Mutating a nanobody against PqqD

The target is the pyrroloquinoline quinone biosynthesis peptide chaperone PqqD from Chromatiales.

Target sequence: MNDPRSCRRYGLAPGHRMQWEEAQSAWVILYPEGMIQLNESAAEILRRCDGKTSLADVIADLETSYATTGLEPDVIELVEAAAAQGWLVVV

Starting nanobody, numbered sequentially rather than by an antibody scheme: DVQLVESGGGLVQPGGSLRLSCAASESIESIKAIAWYRQGPGEQRELVAVIFSRFGEEYADSVKGRFTISRDNAKNMVYLLMSNLRPEDTAVYYCNRDIRGPWGQGTQVTVSS

In silico complex, binder last:
């Protein structure tokens, strides 16, 4: 049985956007009070959280793209932590 | 229910350094992320830094290169080492695992100009 959270769709919280920043060569989250730079692993997960794709499908896409398996715990942990920090919401 | 308690704040001159501590009431190994926030006078609370269990550390642009977040799992502590402090870093600093609460009392940092 997959984690029931994997059926959820997550999207950026209101006022948050993701953007590539050429000066930093990194993905960032922009929000009203500022900007935070993401490392590559976090960015690849979070930029797939578009409010329309279930977490199960995000995981499947990542596993295909990186030719690997077993990403579910990592993806769920990052997404849940990001939601707890107010970056994402369940749609 | 994990309790997080902030300490280590104080008065410091511009250019100085401080290390803030965040003590947890139970093991932090199971906590997915712990973050430092700050709130200056008349300002909204803002993210300063976050340390994830699996994904390292991320920093607000305003503090990158000057502040370092770290964790010591054996002591159940998260730290914020603040270097090259500026007057605009003056704020109450909070550590937190969930922005919805509960929030601690925070620790005051004052950088005198």

All structures and binding effects described here are predicted by computation, not measured in a laboratory.

1. Problem: The starting nanobody is the first baseline. Its CDR2 residue F52 rests against target L78, A81 and W87, while N96 in CDR3 grazes target Q85. What do F52W and N96F do together? Solution: They are predicted to impair binding and are dropped. The variant cannot be placed reliably on the target. Crowding by the larger side chains is plausible, but neither mutation can be singled out.

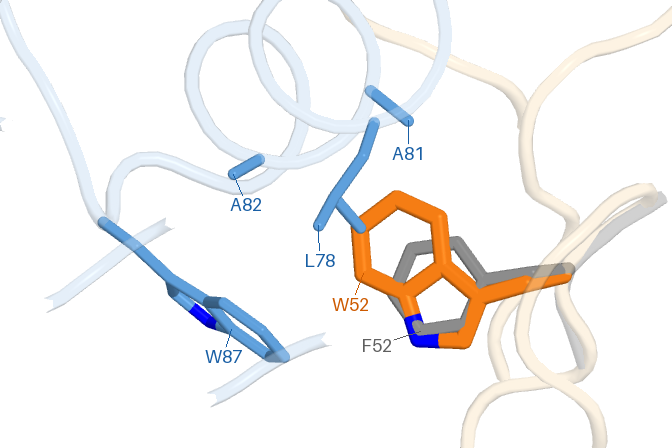
F52W overlaid on the baseline pose, with the old side chain gray, the new one orange and target L78, A81, A82 and W87 blue. These views use one predicted model apiece and draw its polar contacts as dashes; some don't hold up in repeat predictions, and the text doesn't count them.

2. Problem: Binder E58 in CDR2 contacts target I36, L38 and N39, hydrogen bonding to N39's backbone and side chain. How does E58M fare? Solution: It is expected to enhance affinity greatly and becomes the baseline. M58 loses the hydrogen bonds but keeps those neighbors and also reaches target A42 and W87. This mostly nonpolar patch probably accepts methionine more readily than a charged carboxylate.

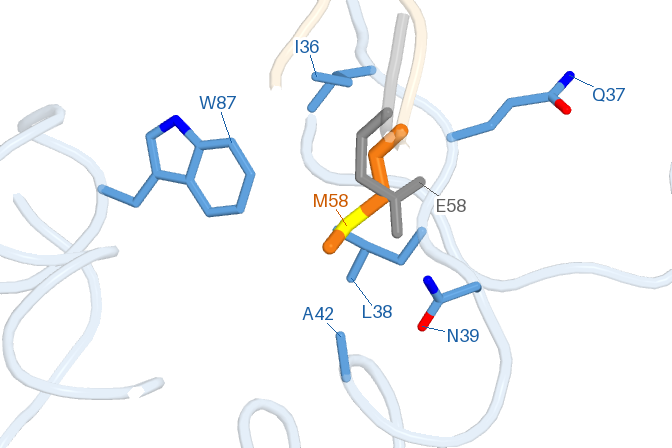
E58M beside target I36, L38, N39, A42 and W87.

3. Problem: Binder I99 in CDR3 lies against target Q85 and shares a backbone hydrogen bond with target A84. What follows from I99S? Solution: It is predicted to destabilize the complex, so I99 stays. Serine keeps both interactions and adds hydrogen bonds to the target backbone at A84, Q85 and G86. These may not repay the loss of nonpolar bulk, though contacts also shift elsewhere, with binder M58 leaving target I36.

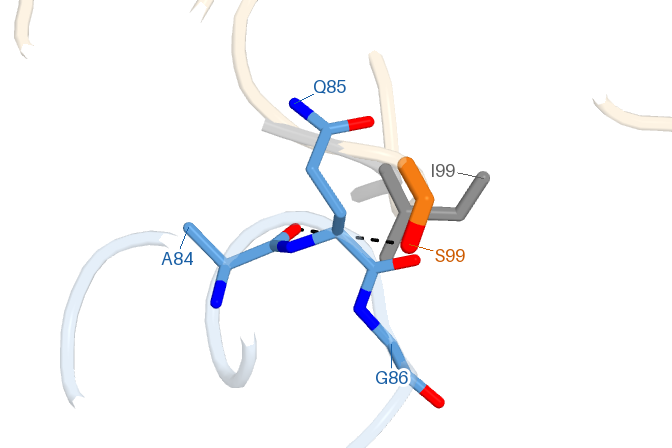
I99S beside target A84, Q85 and G86.

4. Problem: Binder Y59 in CDR2 pairs its backbone with that of target Q37. Does Y59L matter? Solution: Predicted affinity is essentially unchanged, and the baseline keeps Y59. Leucine makes the same hydrogen bond, although binder M58 loses contact with target N39. The aromatic ring appears dispensable.

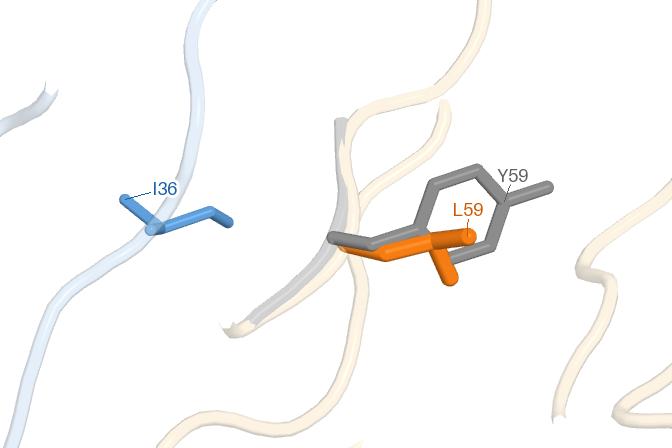
Y59L near target I36.

5. Problem: Binder F55 in CDR2 nestles among target S41, I45, D74 and L78, its backbone bonded to target N39. What does F55Y do? Solution: It is expected to reduce affinity and is discarded. Tyrosine retains those contacts and hydrogen bonds to the backbone of target D74, while binder M58 loses target I36. Burying the hydroxyl may cost more than the new bond returns.

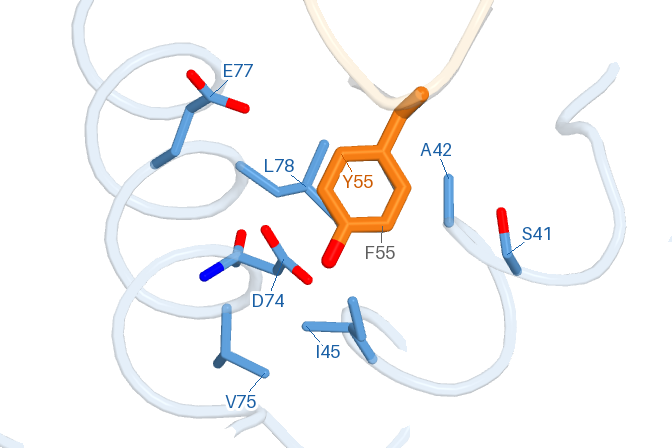
F55Y among target S41, I45, D74 and L78.

6. Problem: Binder D98 in CDR3 only brushes target A84 and Q85. What is the effect of D98L? Solution: The variant is expected to be a far weaker binder, so D98 remains. No dependable binding geometry emerges. The aspartate's light contacts do not explain this; it may help shape the loop.

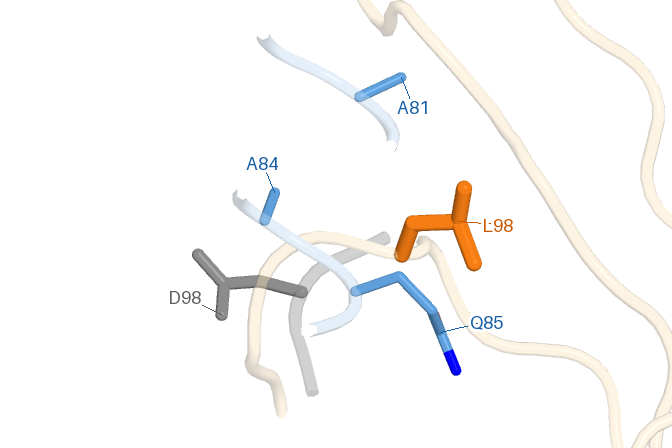
D98L near target A81, A84 and Q85.

7. Problem: In CDR2, binder S53 hydrogen bonds to target E77, and binder Y59 makes its backbone bond to target Q37. How do S53N and Y59V fare together? Solution: They are predicted to improve binding, and both enter the baseline. Yet both bonds disappear: N53 only skims target E77, and V59 target I36 and Q37. The contacts do not explain the gain, and neither mutation can be credited alone.

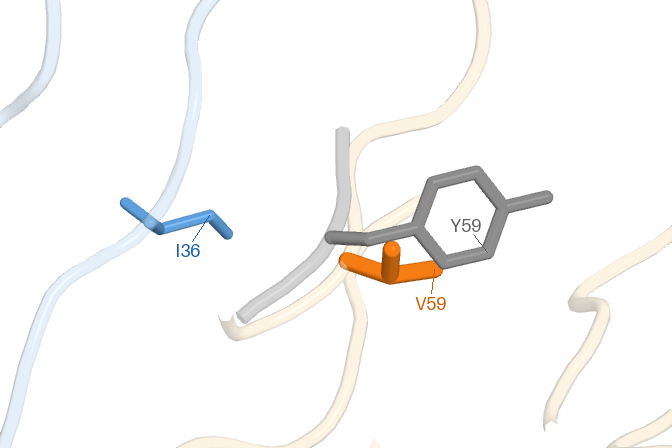
Y59V near target I36.

8. Problem: The ring of binder F52 meets target L78, A81 and W87. What happens with F52I? Solution: Predicted affinity falls, and F52 is kept. Of the three partners, isoleucine retains only A81. Nonpolar character alone seems insufficient without phenylalanine's shape and reach.

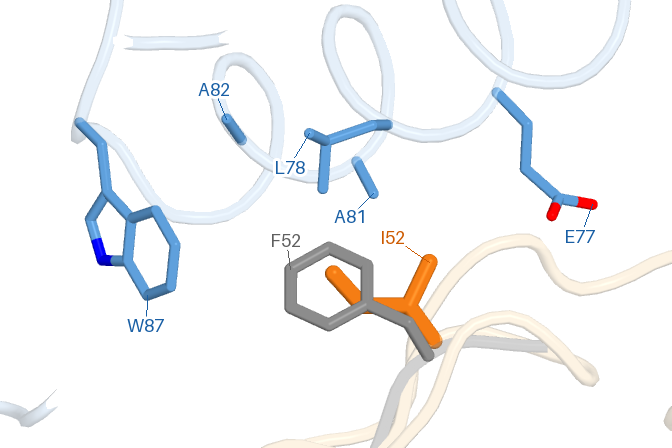
F52I beside target L78, A81 and W87.

9. Problem: Binder N53 makes only marginal contact with target E77. What does N53R bring? Solution: It is predicted to stabilize the complex and joins the baseline. R53 forms a salt bridge with target E77, so its length and positive charge probably suit this acidic stretch of helix.

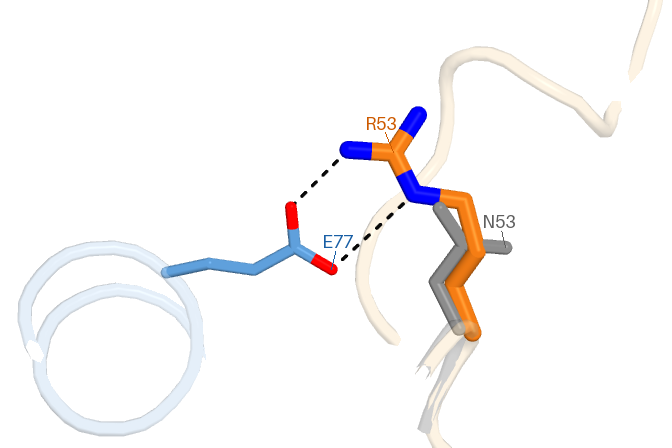
N53R beside target E77.

10. Problem: Binder R54 in CDR2 forms salt bridges with target D74 and E77, and binder D98 now sits against target A84. What comes of R54Q with D98E? Solution: The pair is expected to reduce affinity sharply and is dropped. Neutral Q54 scarcely reaches the two acids, and E98 has no consistent target partner. The lost salt bridges are a likely cause, but this variant does not separate the mutations.

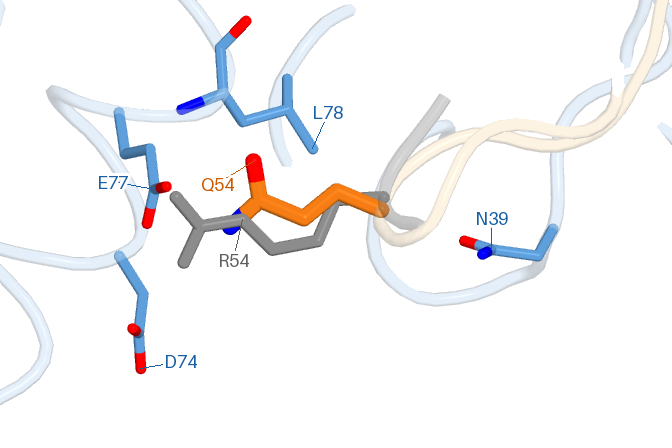
R54Q near target D74 and E77, with the baseline overlaid on the variant's pose.

11. Problem: Binder A33 in CDR1 lightly touches target A81 and Q85. Binder F55 lies against target S41, I45, D74 and L78, with a backbone bond to target N39. How do A33P and F55P fare? Solution: They are predicted to impair binding severely and are not kept. The bound arrangement is uncertain. Proline restricts the backbone and lacks an amide hydrogen, so either mutation could distort its loop; F55P also removes an aromatic ring.

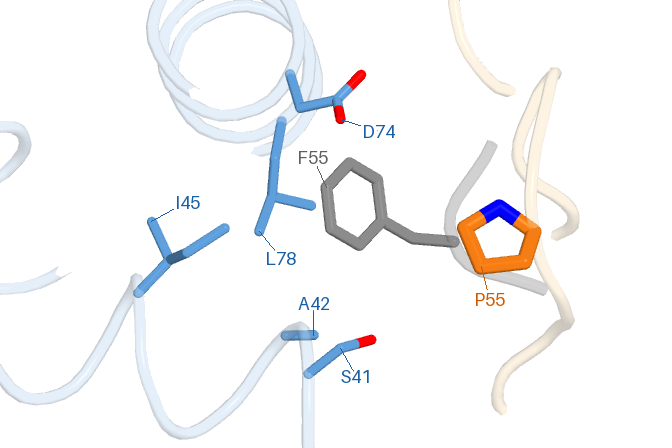
F55P overlaid on the baseline pose near target S41, I45, D74 and L78.

12. Problem: Binder A35 in CDR1 grazes target Q85, as binder V59 does target I36 and Q37. What do A35N and V59W do? Solution: They are predicted to destabilize the complex greatly, so the baseline stands. N35 hydrogen bonds to target Q85, and W59 regains the backbone bond to target Q37. Among other shifts, binder R97 loses its backbone bond to Q85 and binder M58 leaves target I36. Added bulk at either site may disturb neighboring interactions.

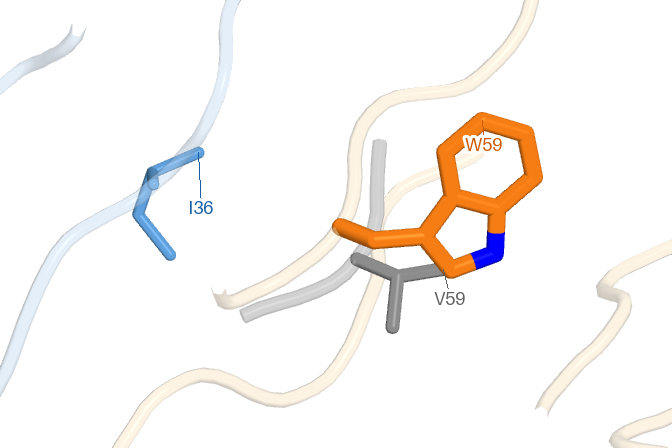
V59W near target I36.

13. Problem: Binder R54 pairs with target D74 and E77, while binder V59 skims target I36 and Q37. What follows from R54F with V59I? Solution: The variant is expected to be a much weaker binder and is set aside. It docks differently, with F54 against target A84 and Q85 and I59 lacking a stable contact. R54's salt bridges may help orient the nanobody, although V59I could contribute.

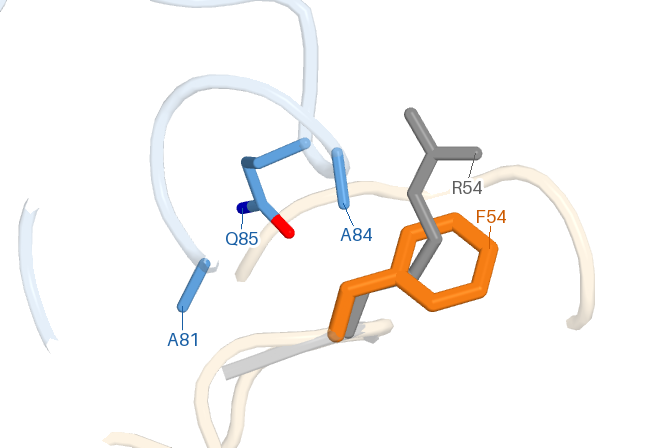
R54F near target A81, A84 and Q85, with the baseline overlaid on the variant's pose.

14. Problem: Binder D98 contacts target A84. What does D98E do alone? Solution: It is expected to reduce affinity, and D98 stays. E98 keeps the charge but only brushes target A84 and Q85, suggesting that length matters. The loss is smaller than in variant 10, implying that R54Q adds harm there.

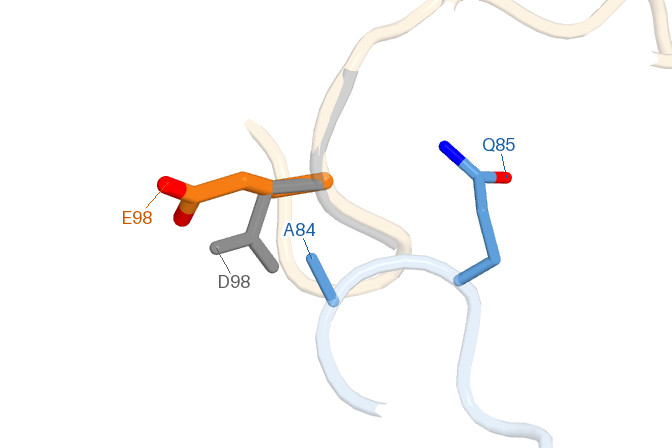
D98E beside target A84 and Q85.

15. Problem: D98F puts a ring where the binder's aspartate meets target A84. How does it fare? Solution: It is predicted to impair binding greatly and is discarded. No trustworthy placement is found. Together with D98L and D98E, this suggests that CDR3 needs a short, polar side chain here.

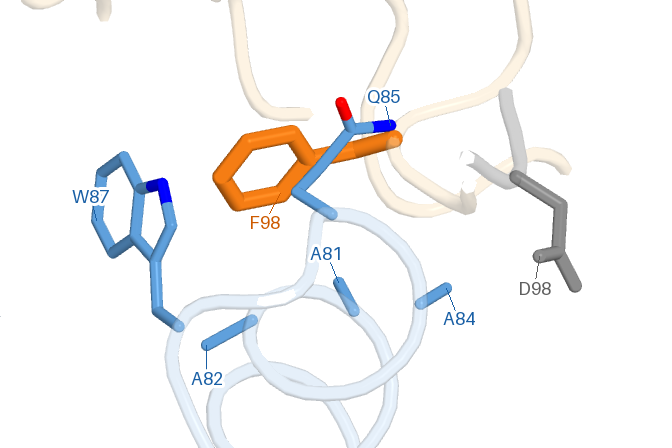
D98F overlaid on the baseline pose near target A81, A84, Q85 and W87.

16. Problem: Binder N96 lightly touches target Q85, and binder D98 rests on target A84. What happens with N96L and D98E? Solution: They are predicted to destabilize the complex markedly and are dropped. L96 grazes target Q85, and E98 target A84 and Q85, while binder M58 gains contacts. Since D98E alone costs less, N96L probably adds harm, which the contacts do not explain.

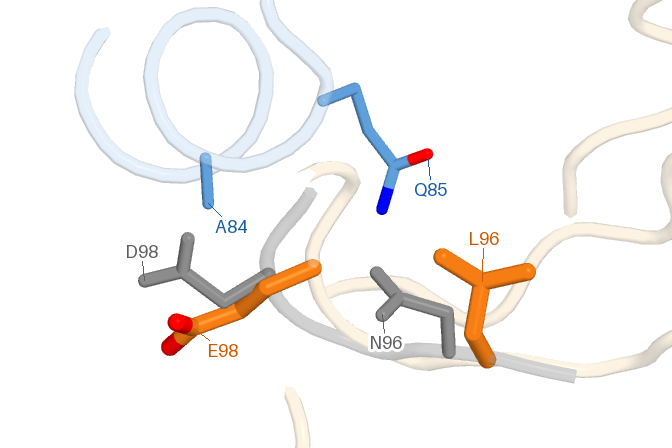
D98E and N96L near target A84 and Q85.

17. Problem: Binder F52 spans target L78, A81 and W87. What does F52N do? Solution: It is expected to reduce affinity drastically, so F52 remains. The variant has no well-defined bound position. A small polar amide probably covers this hydrophobic patch even less well than isoleucine.

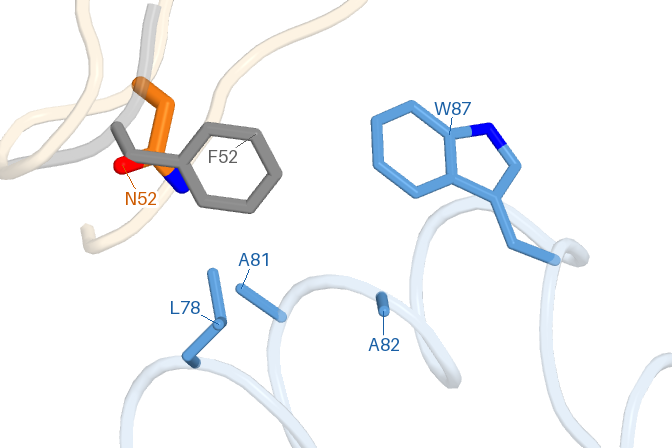
F52N near target L78, A81, A82 and W87.

The best design carries S53R, E58M and Y59V. It has a confidently modelled interface and is expected to be a far stronger binder than the starting nanobody.

Final sequence: DVQLVESGGGLVQPGGSLRLSCAASESIESIKAIAWYRQGPGEQRELVAVIFRRFGEMVADSVKGRFTISRDNAKNMVYLLMSNLRPEDTAVYYCNRDIRGPWGQGTQVTVSS

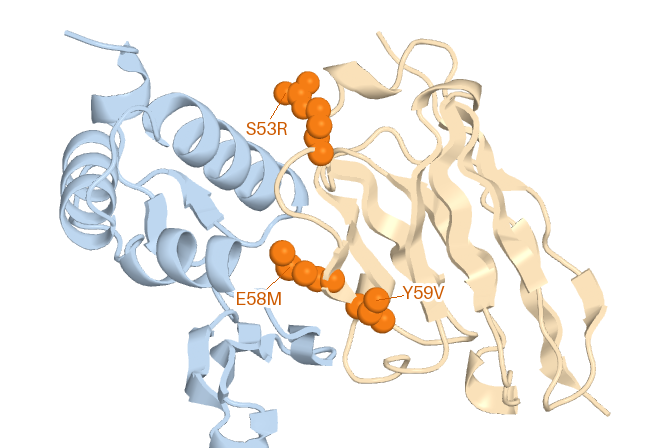
The final complex, with the target pale blue, the binder pale orange and the mutated side chains as orange spheres.

Against PqqD, the predictions favor a CDR2 that combines hydrophobic fit with positive charge. Binder F52 covers target L78, A81 and W87, binder F55 sits by target I45 and L78, and binder M58 meets target I36 and L38. Arginines at binder positions 53 and 54 both engage target E77, with R54 also reaching target D74. Binder position 59 accepts tyrosine, leucine or valine.

In CDR3, they favor retaining N96, D98 and I99 near target A84 to G86. Framework contacts, including binder Y37 with target Q85 and binder L47 with target I36 and W87, are present but untested by mutation. The predictions argue against resizing either phenylalanine, returning glutamate to position 58, neutralizing R54 or replacing D98. Extra hydrogen bonds do not guarantee better predicted binding, and sparse contacts do not make a residue safe to change.